An antibody Fv against a DUF306 protein from Paracoccus

The starting design was an antibody Fv modelled against a loop and the adjoining helix of a DUF306 domain-containing protein from Paracoccus. All structures and outcomes here were computed predictions, not laboratory measurements. Residues are numbered sequentially along each chain, without an antibody numbering scheme.

Target: MISALRIVAISTTLATLAACGPEPLPADGTGFEGGIPFGTYTMVGFGQEAVPTRDARIRLTPGQISGNGPCNTFTAVNAATLPQISVSTMNWTDNPCGHKGFEGRFFEALTQASQAEWSGGVLKVKSPLGWMTLERSGN

Starting design: VH: QVQLVQSGAEVKKPGASVKVSCKAFGYTFTNRAMHWVRQAPGQGLEWVGWISTSNGDTNYAQKFQGRVTMTRDTSISTAYMELSRLRSDDTAVYYCARRLSPVSGLEIWGQGTMVTVSS VL: DIQMTQSPSSVSASVGDRVTIACRASESIYNDLNWYQQRPGKAPQLLIYAAKHLQSGVPSRFSGSGSGTDFTLTINSLQPEDFATYYCQQYSSISYTFGGGTKLEIK

Co-folded model of the target and the binder:
């Protein structure tokens, strides 16, 4: 009985070709935390209001929430572990903007955000000003 | 600790220009835009415009387009508002003001500068 | 520019009264509304931001409500220090706009 046959090792290369093609993750902040993918997300909804532009973005990395509104950028420290959110420090730029009201609501919602949910390619972020709905930036 | 200190009162004739200054203390000047708001005697508040203290970009209320110029000098943490072709109805107290939080209104106000336009 | 209409332009009330001041925007400003108090001879002070949130240090007798185009400032149990002029102000567009003001006089 010849049991030392090494033909089984050849099938591992075929298994990698059969894997579903996941989206490539950004170099920084790859992976998941609390079921939430790290990476960049574009805002498409905010409570009951229409989002006036697709230039509002959140980037999730370990311990940090960063990104931009239509005109200004922000960085924030997340003192909680995803999917929980607790912003402990937030910095933001303050340039004139034709979407200043929307941008201000967006930044304030981030400062008061409490949790994230990820389902079906959509990120939702809870705040007292309303849920933010974001689509993952990707390929 | 955060404070805005404005230049002193001005008396001007119609047709002249006035330049009001606003010096900032207790924070990094380039971190927040500066707003200008005026109030004629016995009247309501009127927003004039704002300037990005970091890059100098401005936006003015439609009423002041073409007559107002806002500038800043980051080396001395000072913002300026110049109003030209003055009329008697430009007589007002002129305030500078800034925000503290992303959604808040104008939380920090200067003491105001009275500009009187009379013949 | 977005027009802001305040009413009434003035009101007389007694200490302890409940006072309500209205503000209407010419188009939807969502909840992008601030309320200011101005005492005679003083710079305005922020009372309420984002339509309903009290600024730090503001007494709880002040409250704000509304969204879209119609907003209300309420002062419960009016105090002697509350006589002042009150302004709403929108920040939904790049150009800010104040309401015309409401002068609150104590009887």
């Amino acid at each position: 009985m010849i049991s030392a046959l090494r033909i089984v090792a050849i099938s591992t290369t075929l298994a990698t070709l059969a894997a579903c093609g996941p989206e490539p993750l950004p170099a920084d902040g790859t992976g998941f935390e609390g079921g939430i993918p790290f990476g960049t997300y574009t805002m498409v909804g905010f409570g009951q209001e229409a989002v006036p532009t697709r230039d509002a973005r959140i980037r999730l990395t370990p311990g940090q929430i960063s990104g931009n509104g239509p005109c200004n950028t922000f960085t924030a420290v997340n003192a909680a572990t995803l999917p929980q959110i607790s912003v402990s420090t937030m910095n933001w730029t303050d340039n004139p903007c034709g979407h200043k009201g929307f941008e201000g609501r967006f930044f304030e919602a981030l400062t008061q955000a409490s949790q994230a949910e990820w389902s079906g390619g959509v990120l939702k972020v809870k705040s007292p000003l309303g849920w933010m709905t974001l689509e993952r930036s990707g390929n | 600790q955060v404070q805005l200190v404005q230049s002193g009162a001005e008396v001007k004739k119609p047709g002249a220009s006035v330049k009001v200054s606003c010096k900032a203390f207790g924070y990094t000047f380039t971190n927040r835009a500066m707003h200008w708001v005026r109030q004629a005697p016995g009247q309501g508040l009127e927003w004039v415009g704002w300037i990005s203290t970091s890059n100098g970009d401005t936006n003015y209320a439609q009423k002041f387009q073409g007559r107002v110029t806002m500038t800043r000098d980051t080396s001395i943490s000072t913002a300026y508002m110049e109003l030209s072709r003055l009329r008697s109805d430009d007589t007002a107290v002129y305030y500078c003001a800034r925000r503290l939080s992303p959604v808040s209104g104008l939380e920090i106000w200067g003491q105001g500068t009275m500009v009187t336009v009379s013949s | 520019d977005i027009q802001m209409t305040q009413s009434p332009s003035s009101v007389s009330a007694s200490v302890g009264d409940r006072v309500t001041i209205a503000c209407r925007a010419s188009e939807s400003i969502y909840n992008d509304l601030n309320w200011y108090q101005q005492r005679p001879g003083k710079a305005p002070q922020l009372l309420i931001y984002a339509a309903k949130h009290l600024q730090s240090g503001v007494p709880s007798r002040f409250s704000g409500s509304g969204s879209g185009t119609d907003f209300t400032l309420t002062i419960n149990s009016l105090q002697p220090e509350d006589f002042a002029t009150y302004y709403c102000q929108q920040y939904s567009s790049i150009s800010y706009t104040f309401g015309g003001g409401t002068k609150l006089e104590i009887k």

Along the target loop, the backbone of heavy-chain A33 hydrogen-bonded to D94, heavy-chain R99 formed a salt bridge with the same aspartate, and heavy-chain S52 and S54 hydrogen-bonded to N95. Heavy-chain W50 and light-chain I94 lay against target P96. At the target helix, heavy-chain P102 and V103 met F107 and E108, light-chain Y91 rested on G101, and light-chain D32 paired with R105.

The first candidate combined heavy-chain A33H with light-chain I29E and was disfavored by the calculation. The alanine had fitted against target D94, whereas the isoleucine had no lasting target contact. Histidine may have crowded the loop, but the complex could not be modelled reliably.

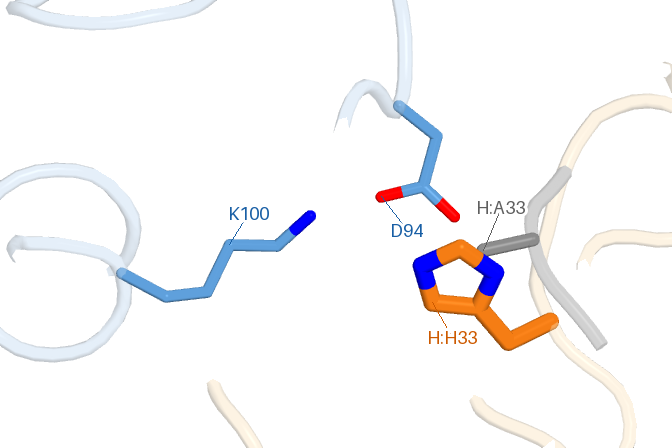
Heavy-chain A33H is shown near target D94 and K100, with the old side chain gray, the new one orange and target residues blue. The close-ups each come from a single predicted structure, whose polar contacts are dashed; the text counts only contacts that most of the models share.

Heavy-chain S52H with light-chain N31Q came out behind the starting design. The serine had hydrogen-bonded to target N95, while the asparagine only grazed target R105. No dependable arrangement emerged, perhaps because a ring could not replace the compact hydroxyl.

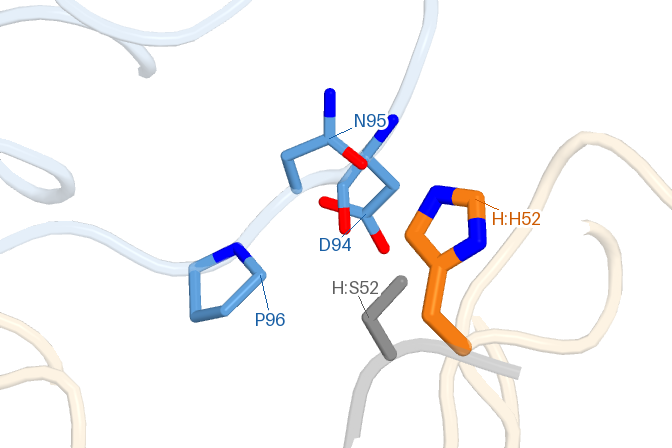
Heavy-chain S52H is shown beside target D94, N95 and P96.

Light-chain Y91D, tried alone, was disfavored. The tyrosine had covered target G101 and shared a backbone hydrogen bond with it. Glycine leaves a flat patch suited to an aromatic ring, and losing that cover may explain why the Fv's placement became uncertain.

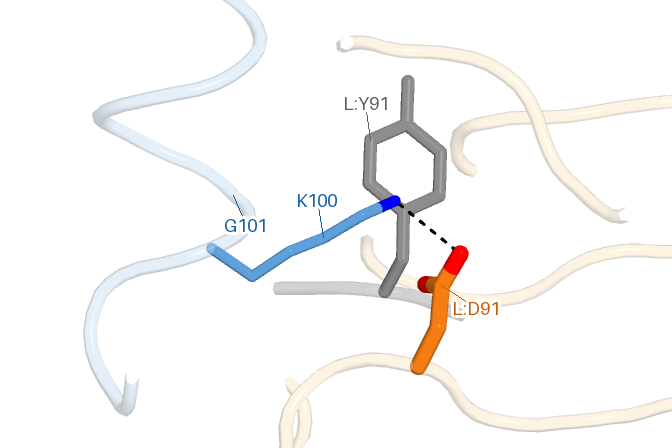
Light-chain Y91D is shown with target K100 and G101.

Pairing heavy-chain S101F with light-chain I94H put the candidate behind in the prediction. The serine had brushed target W92, and the isoleucine had given target P96 and C97 a nonpolar partner. Without a trustworthy structure, either added bulk or added polarity could have been responsible.

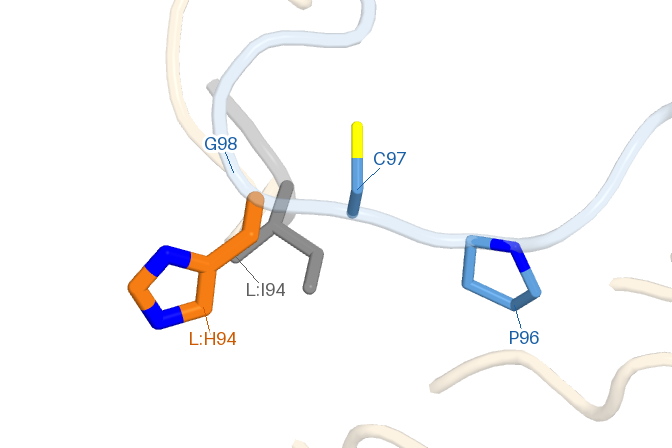
Light-chain I94H is shown against target P96, C97 and G98.

Heavy-chain A33N came out behind on its own. The alanine's close fit to target D94 gave way to an unsettled complex, suggesting little room for a larger side chain where the backbone approached the target.

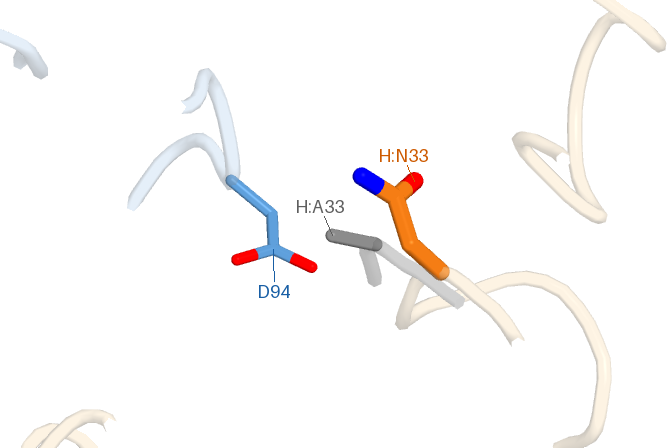
Heavy-chain A33N is shown next to target D94.

Heavy-chain S101V was disfavored by the calculation. The Fv had no clear position on the target, a result that the serine's faint contact with target W92 did not explain.

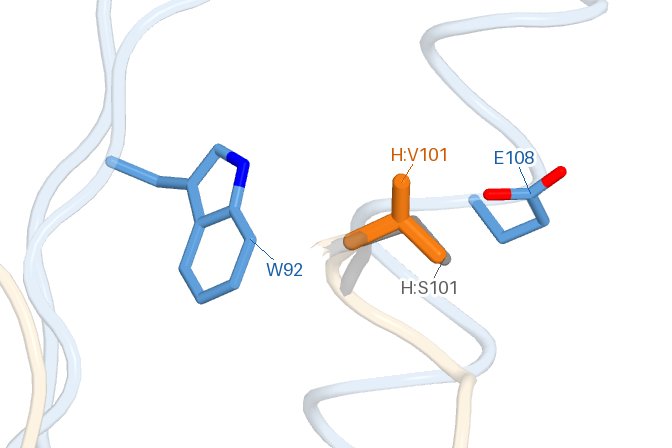
Heavy-chain S101V is shown with target W92 and E108.

The heavy-chain mutations R32V and R99Q together fell behind the starting design. The first arginine had lain against target W92 and D94 and hydrogen-bonded to the W92 backbone, and the second had paired with D94. Removing both positive charges near this aspartate may have caused the uncertain docking that followed.

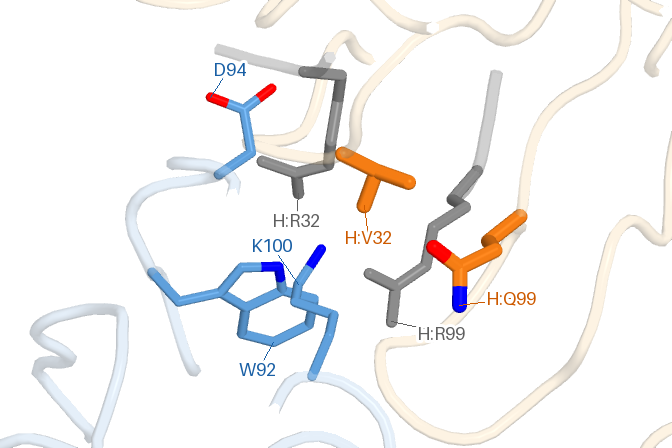
Heavy-chain R32V and R99Q are shown around target W92, D94 and K100.

Light-chain S92K was favored by the calculation and became the running best. Serine had skimmed target G98, K100 and G101, and lysine skimmed G98 and H99. Elsewhere, heavy-chain R99 settled against target K100 and heavy-chain P102 against target G104, while heavy-chain R32 lost its hydrogen bond to target W92. The benefit may have come from this reseating, since the lysine itself touched so little.

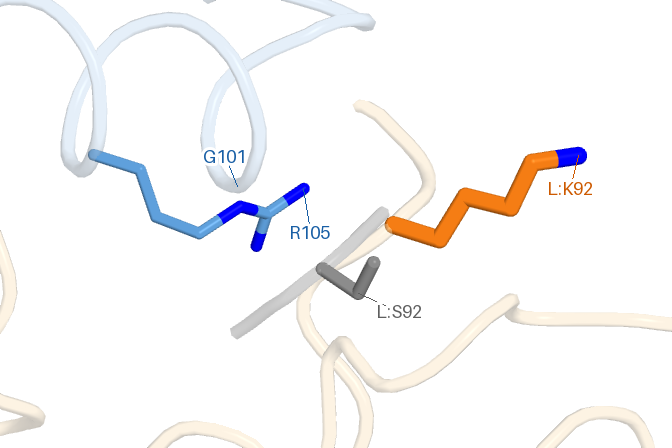
Light-chain S92K is shown near target G101 and R105.

On this new background, light-chain Y91D came out behind. The tyrosine had still rested on target G101, and aspartate again left the complex ill-defined, consistent with a need for the ring or a poor tolerance of negative charge there.

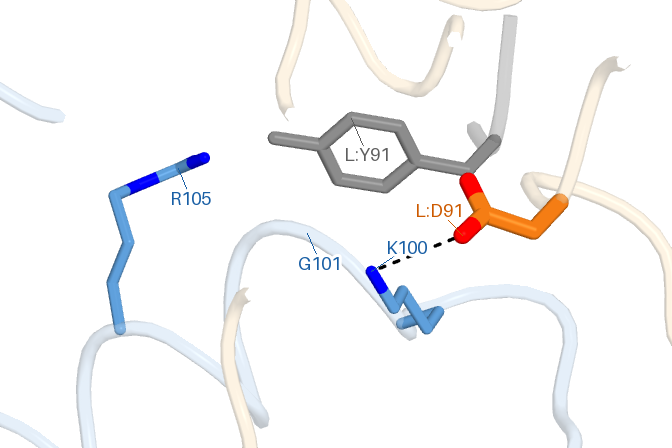
Light-chain Y91D is shown with target K100, G101 and R105.

Heavy-chain R32Y with heavy-chain W50S was strongly disfavored. The arginine had leaned on target W92 and D94, and the tryptophan had spanned target N95, P96 and K100. Serine could hardly replace so broad a surface, a plausible reason why no convincing complex formed, although neither mutation was tried alone.

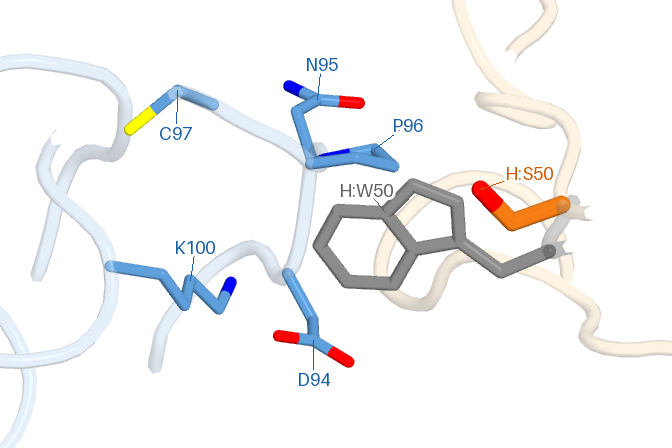
Heavy-chain W50S is shown with target D94 through C97 and K100.

A candidate carrying light-chain Y30N and S93G trailed the running best in the prediction. The tyrosine had lain against target E49 and R105, while the serine only brushed target C97 and G98. Lost aromatic surface or a looser loop might account for it, but the new structure was too uncertain to tell.

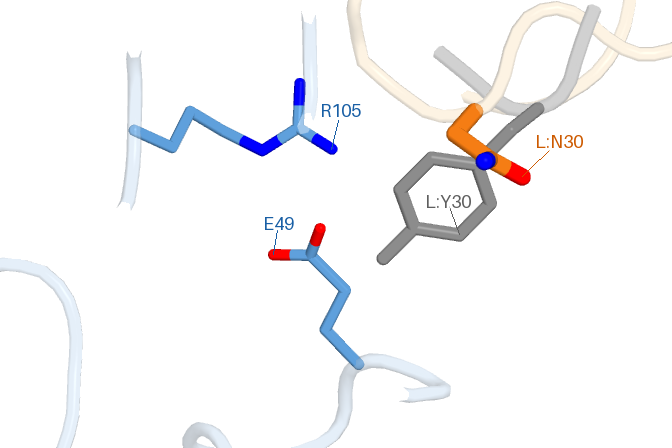
Light-chain Y30N is shown beside target E49 and R105.

Heavy-chain D57Y and R99E, made together, were disfavored. The first traded a glancing contact with target P96 for one with N95. The second replaced the salt bridge to target D94 with one to K100, relieving a close approach of like charges. Heavy-chain P102 gained contact with target E108, but heavy-chain R32 came away from target W92 and D94, and heavy-chain S52 lost its hydrogen bond to target N95. The new charge pair apparently did not repay those losses.

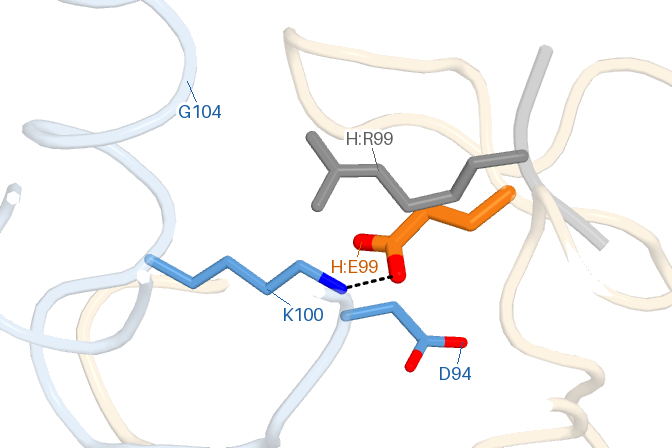
Heavy-chain R99E is shown among target D94, K100 and G104.

Heavy-chain A33G with heavy-chain P102A came out ahead, and both were carried forward. Glycine kept the backbone hydrogen bond to target D94, and alanine kept the proline's contacts with target W92, G104 and F107. Heavy-chain W50 now reached target D94 as heavy-chain R32 left it. Smaller residues may have eased the fit, though their separate contributions were unknown.

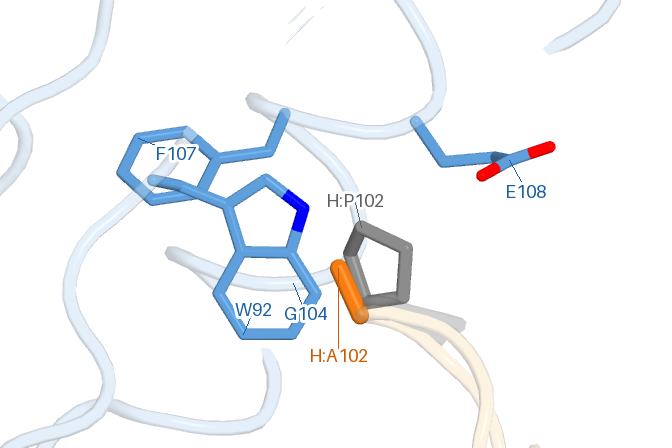
Heavy-chain P102A is shown with target W92, G104, F107 and E108.

Light-chain H53R and S93T were favored as a pair and joined the running best. Arginine just reached target L129, where histidine had made no lasting contact, and threonine brushed target C97 and G98 as serine had. These marginal contacts did not explain the gain.

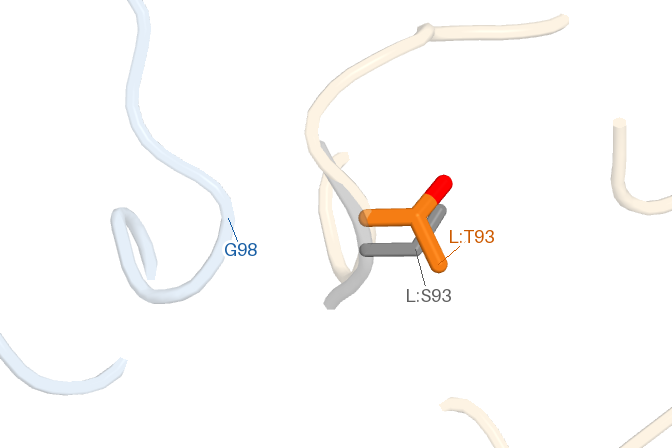
Light-chain S93T is shown next to target G98.

With heavy-chain S101K and light-chain I94V, the candidate came out far behind. Lysine, like serine, only grazed target W92. Isoleucine had covered target P96, C97 and G98, but valine kept just a faint contact with C97. Light-chain Y91 regained its backbone hydrogen bond to target G101, and light-chain Y96 met target K100. These gains seemingly could not offset the reduced cover, the added lysine, or both.

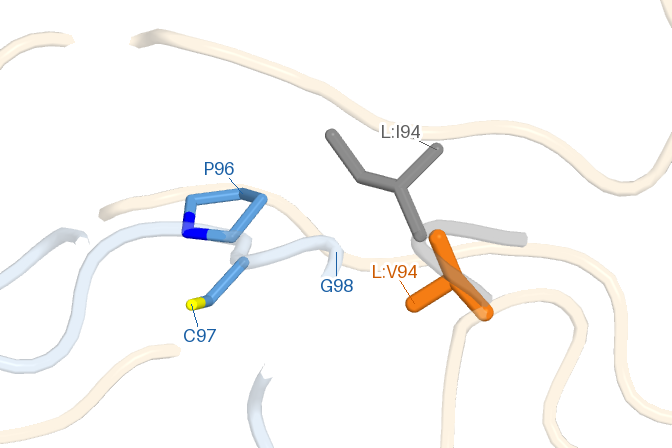
Light-chain I94V is shown against target P96, C97 and G98.

Heavy-chain N31G with light-chain Y30N was heavily disfavored by the calculation. The heavy-chain asparagine had only skirted target W92 and D94, whereas the tyrosine had pressed against target E49 and R105. The complex could not be placed with confidence, and loss of the ring was again a plausible cause, though never isolated.

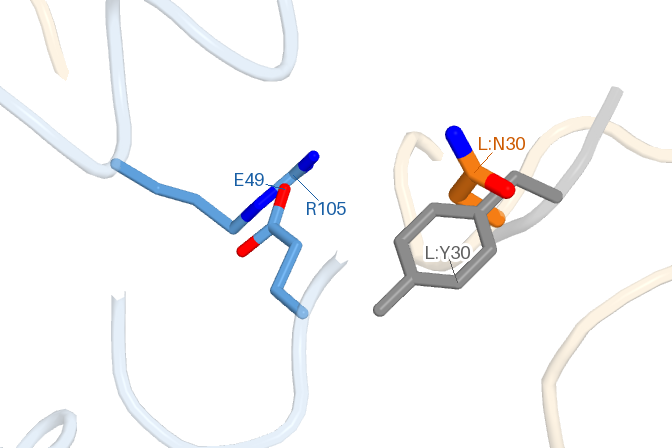
Light-chain Y30N is shown with target E49 and R105.

Heavy-chain S52N alone fell far behind in the prediction. Serine had nestled against target N95 and hydrogen-bonded to it, and with asparagine no reliable docking remained. Since asparagine and the histidine tried earlier can both form hydrogen bonds, size and geometry probably mattered more than polarity.

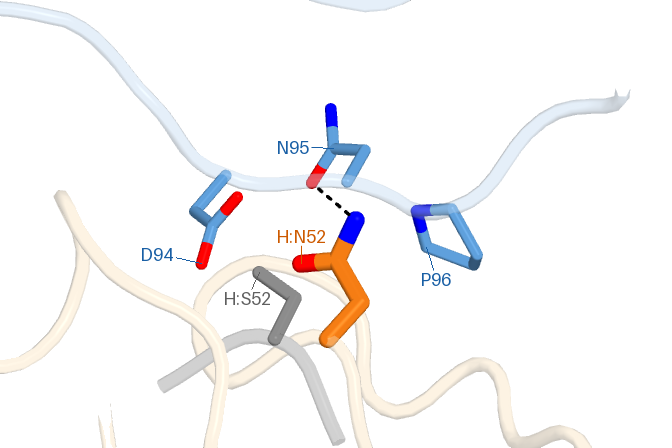
Heavy-chain S52N is shown beside target D94, N95 and P96.

The best design overall carried heavy-chain A33G and P102A with light-chain H53R, S92K and S93T. It came out far ahead of the start, and its interface was predicted with moderate confidence.

Final design: VH: QVQLVQSGAEVKKPGASVKVSCKAFGYTFTNRGMHWVRQAPGQGLEWVGWISTSNGDTNYAQKFQGRVTMTRDTSISTAYMELSRLRSDDTAVYYCARRLSAVSGLEIWGQGTMVTVSS VL: DIQMTQSPSSVSASVGDRVTIACRASESIYNDLNWYQQRPGKAPQLLIYAAKRLQSGVPSRFSGSGSGTDFTLTINSLQPEDFATYYCQQYKTISYTFGGGTKLEIK

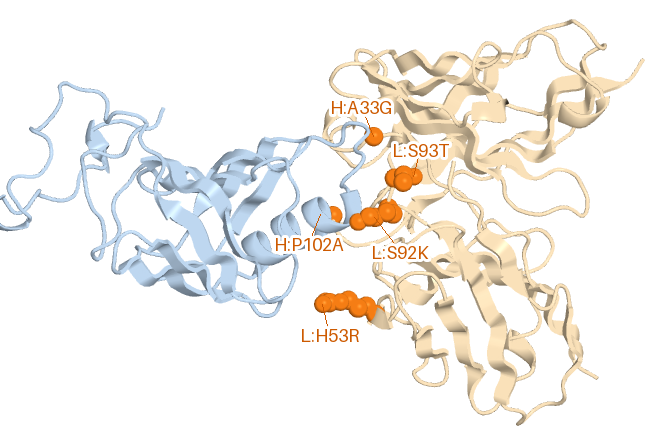
The whole final complex is shown with the target pale blue, the binder pale orange and the side chains that differ from the start as orange spheres.

At the target loop, the predictions favored small residues beside broad nonpolar ones. Heavy-chain G33 offered its backbone to target D94 and heavy-chain S52 its hydroxyl to target N95, while heavy-chain W50 and light-chain I94 covered the surface around target P96. At the helix, they favored compact nonpolar side chains at heavy-chain 102 and 103, aromatic rings at light-chain 30 and 91, and an interface that retained light-chain D32 opposite target R105. Heavy-chain R32 and R99 also stayed, although the final model no longer showed the salt bridge to target D94.

The changes to avoid, on the evidence of single mutations, were larger side chains at heavy-chain 33, 52 and 101 and aspartate at light-chain 91. Paired mutations argued less directly against replacing the two heavy-chain arginines or shrinking heavy-chain W50, light-chain Y30 or light-chain I94. The favored candidates either trimmed residues while keeping their main contacts or altered the light-chain rim of the interface.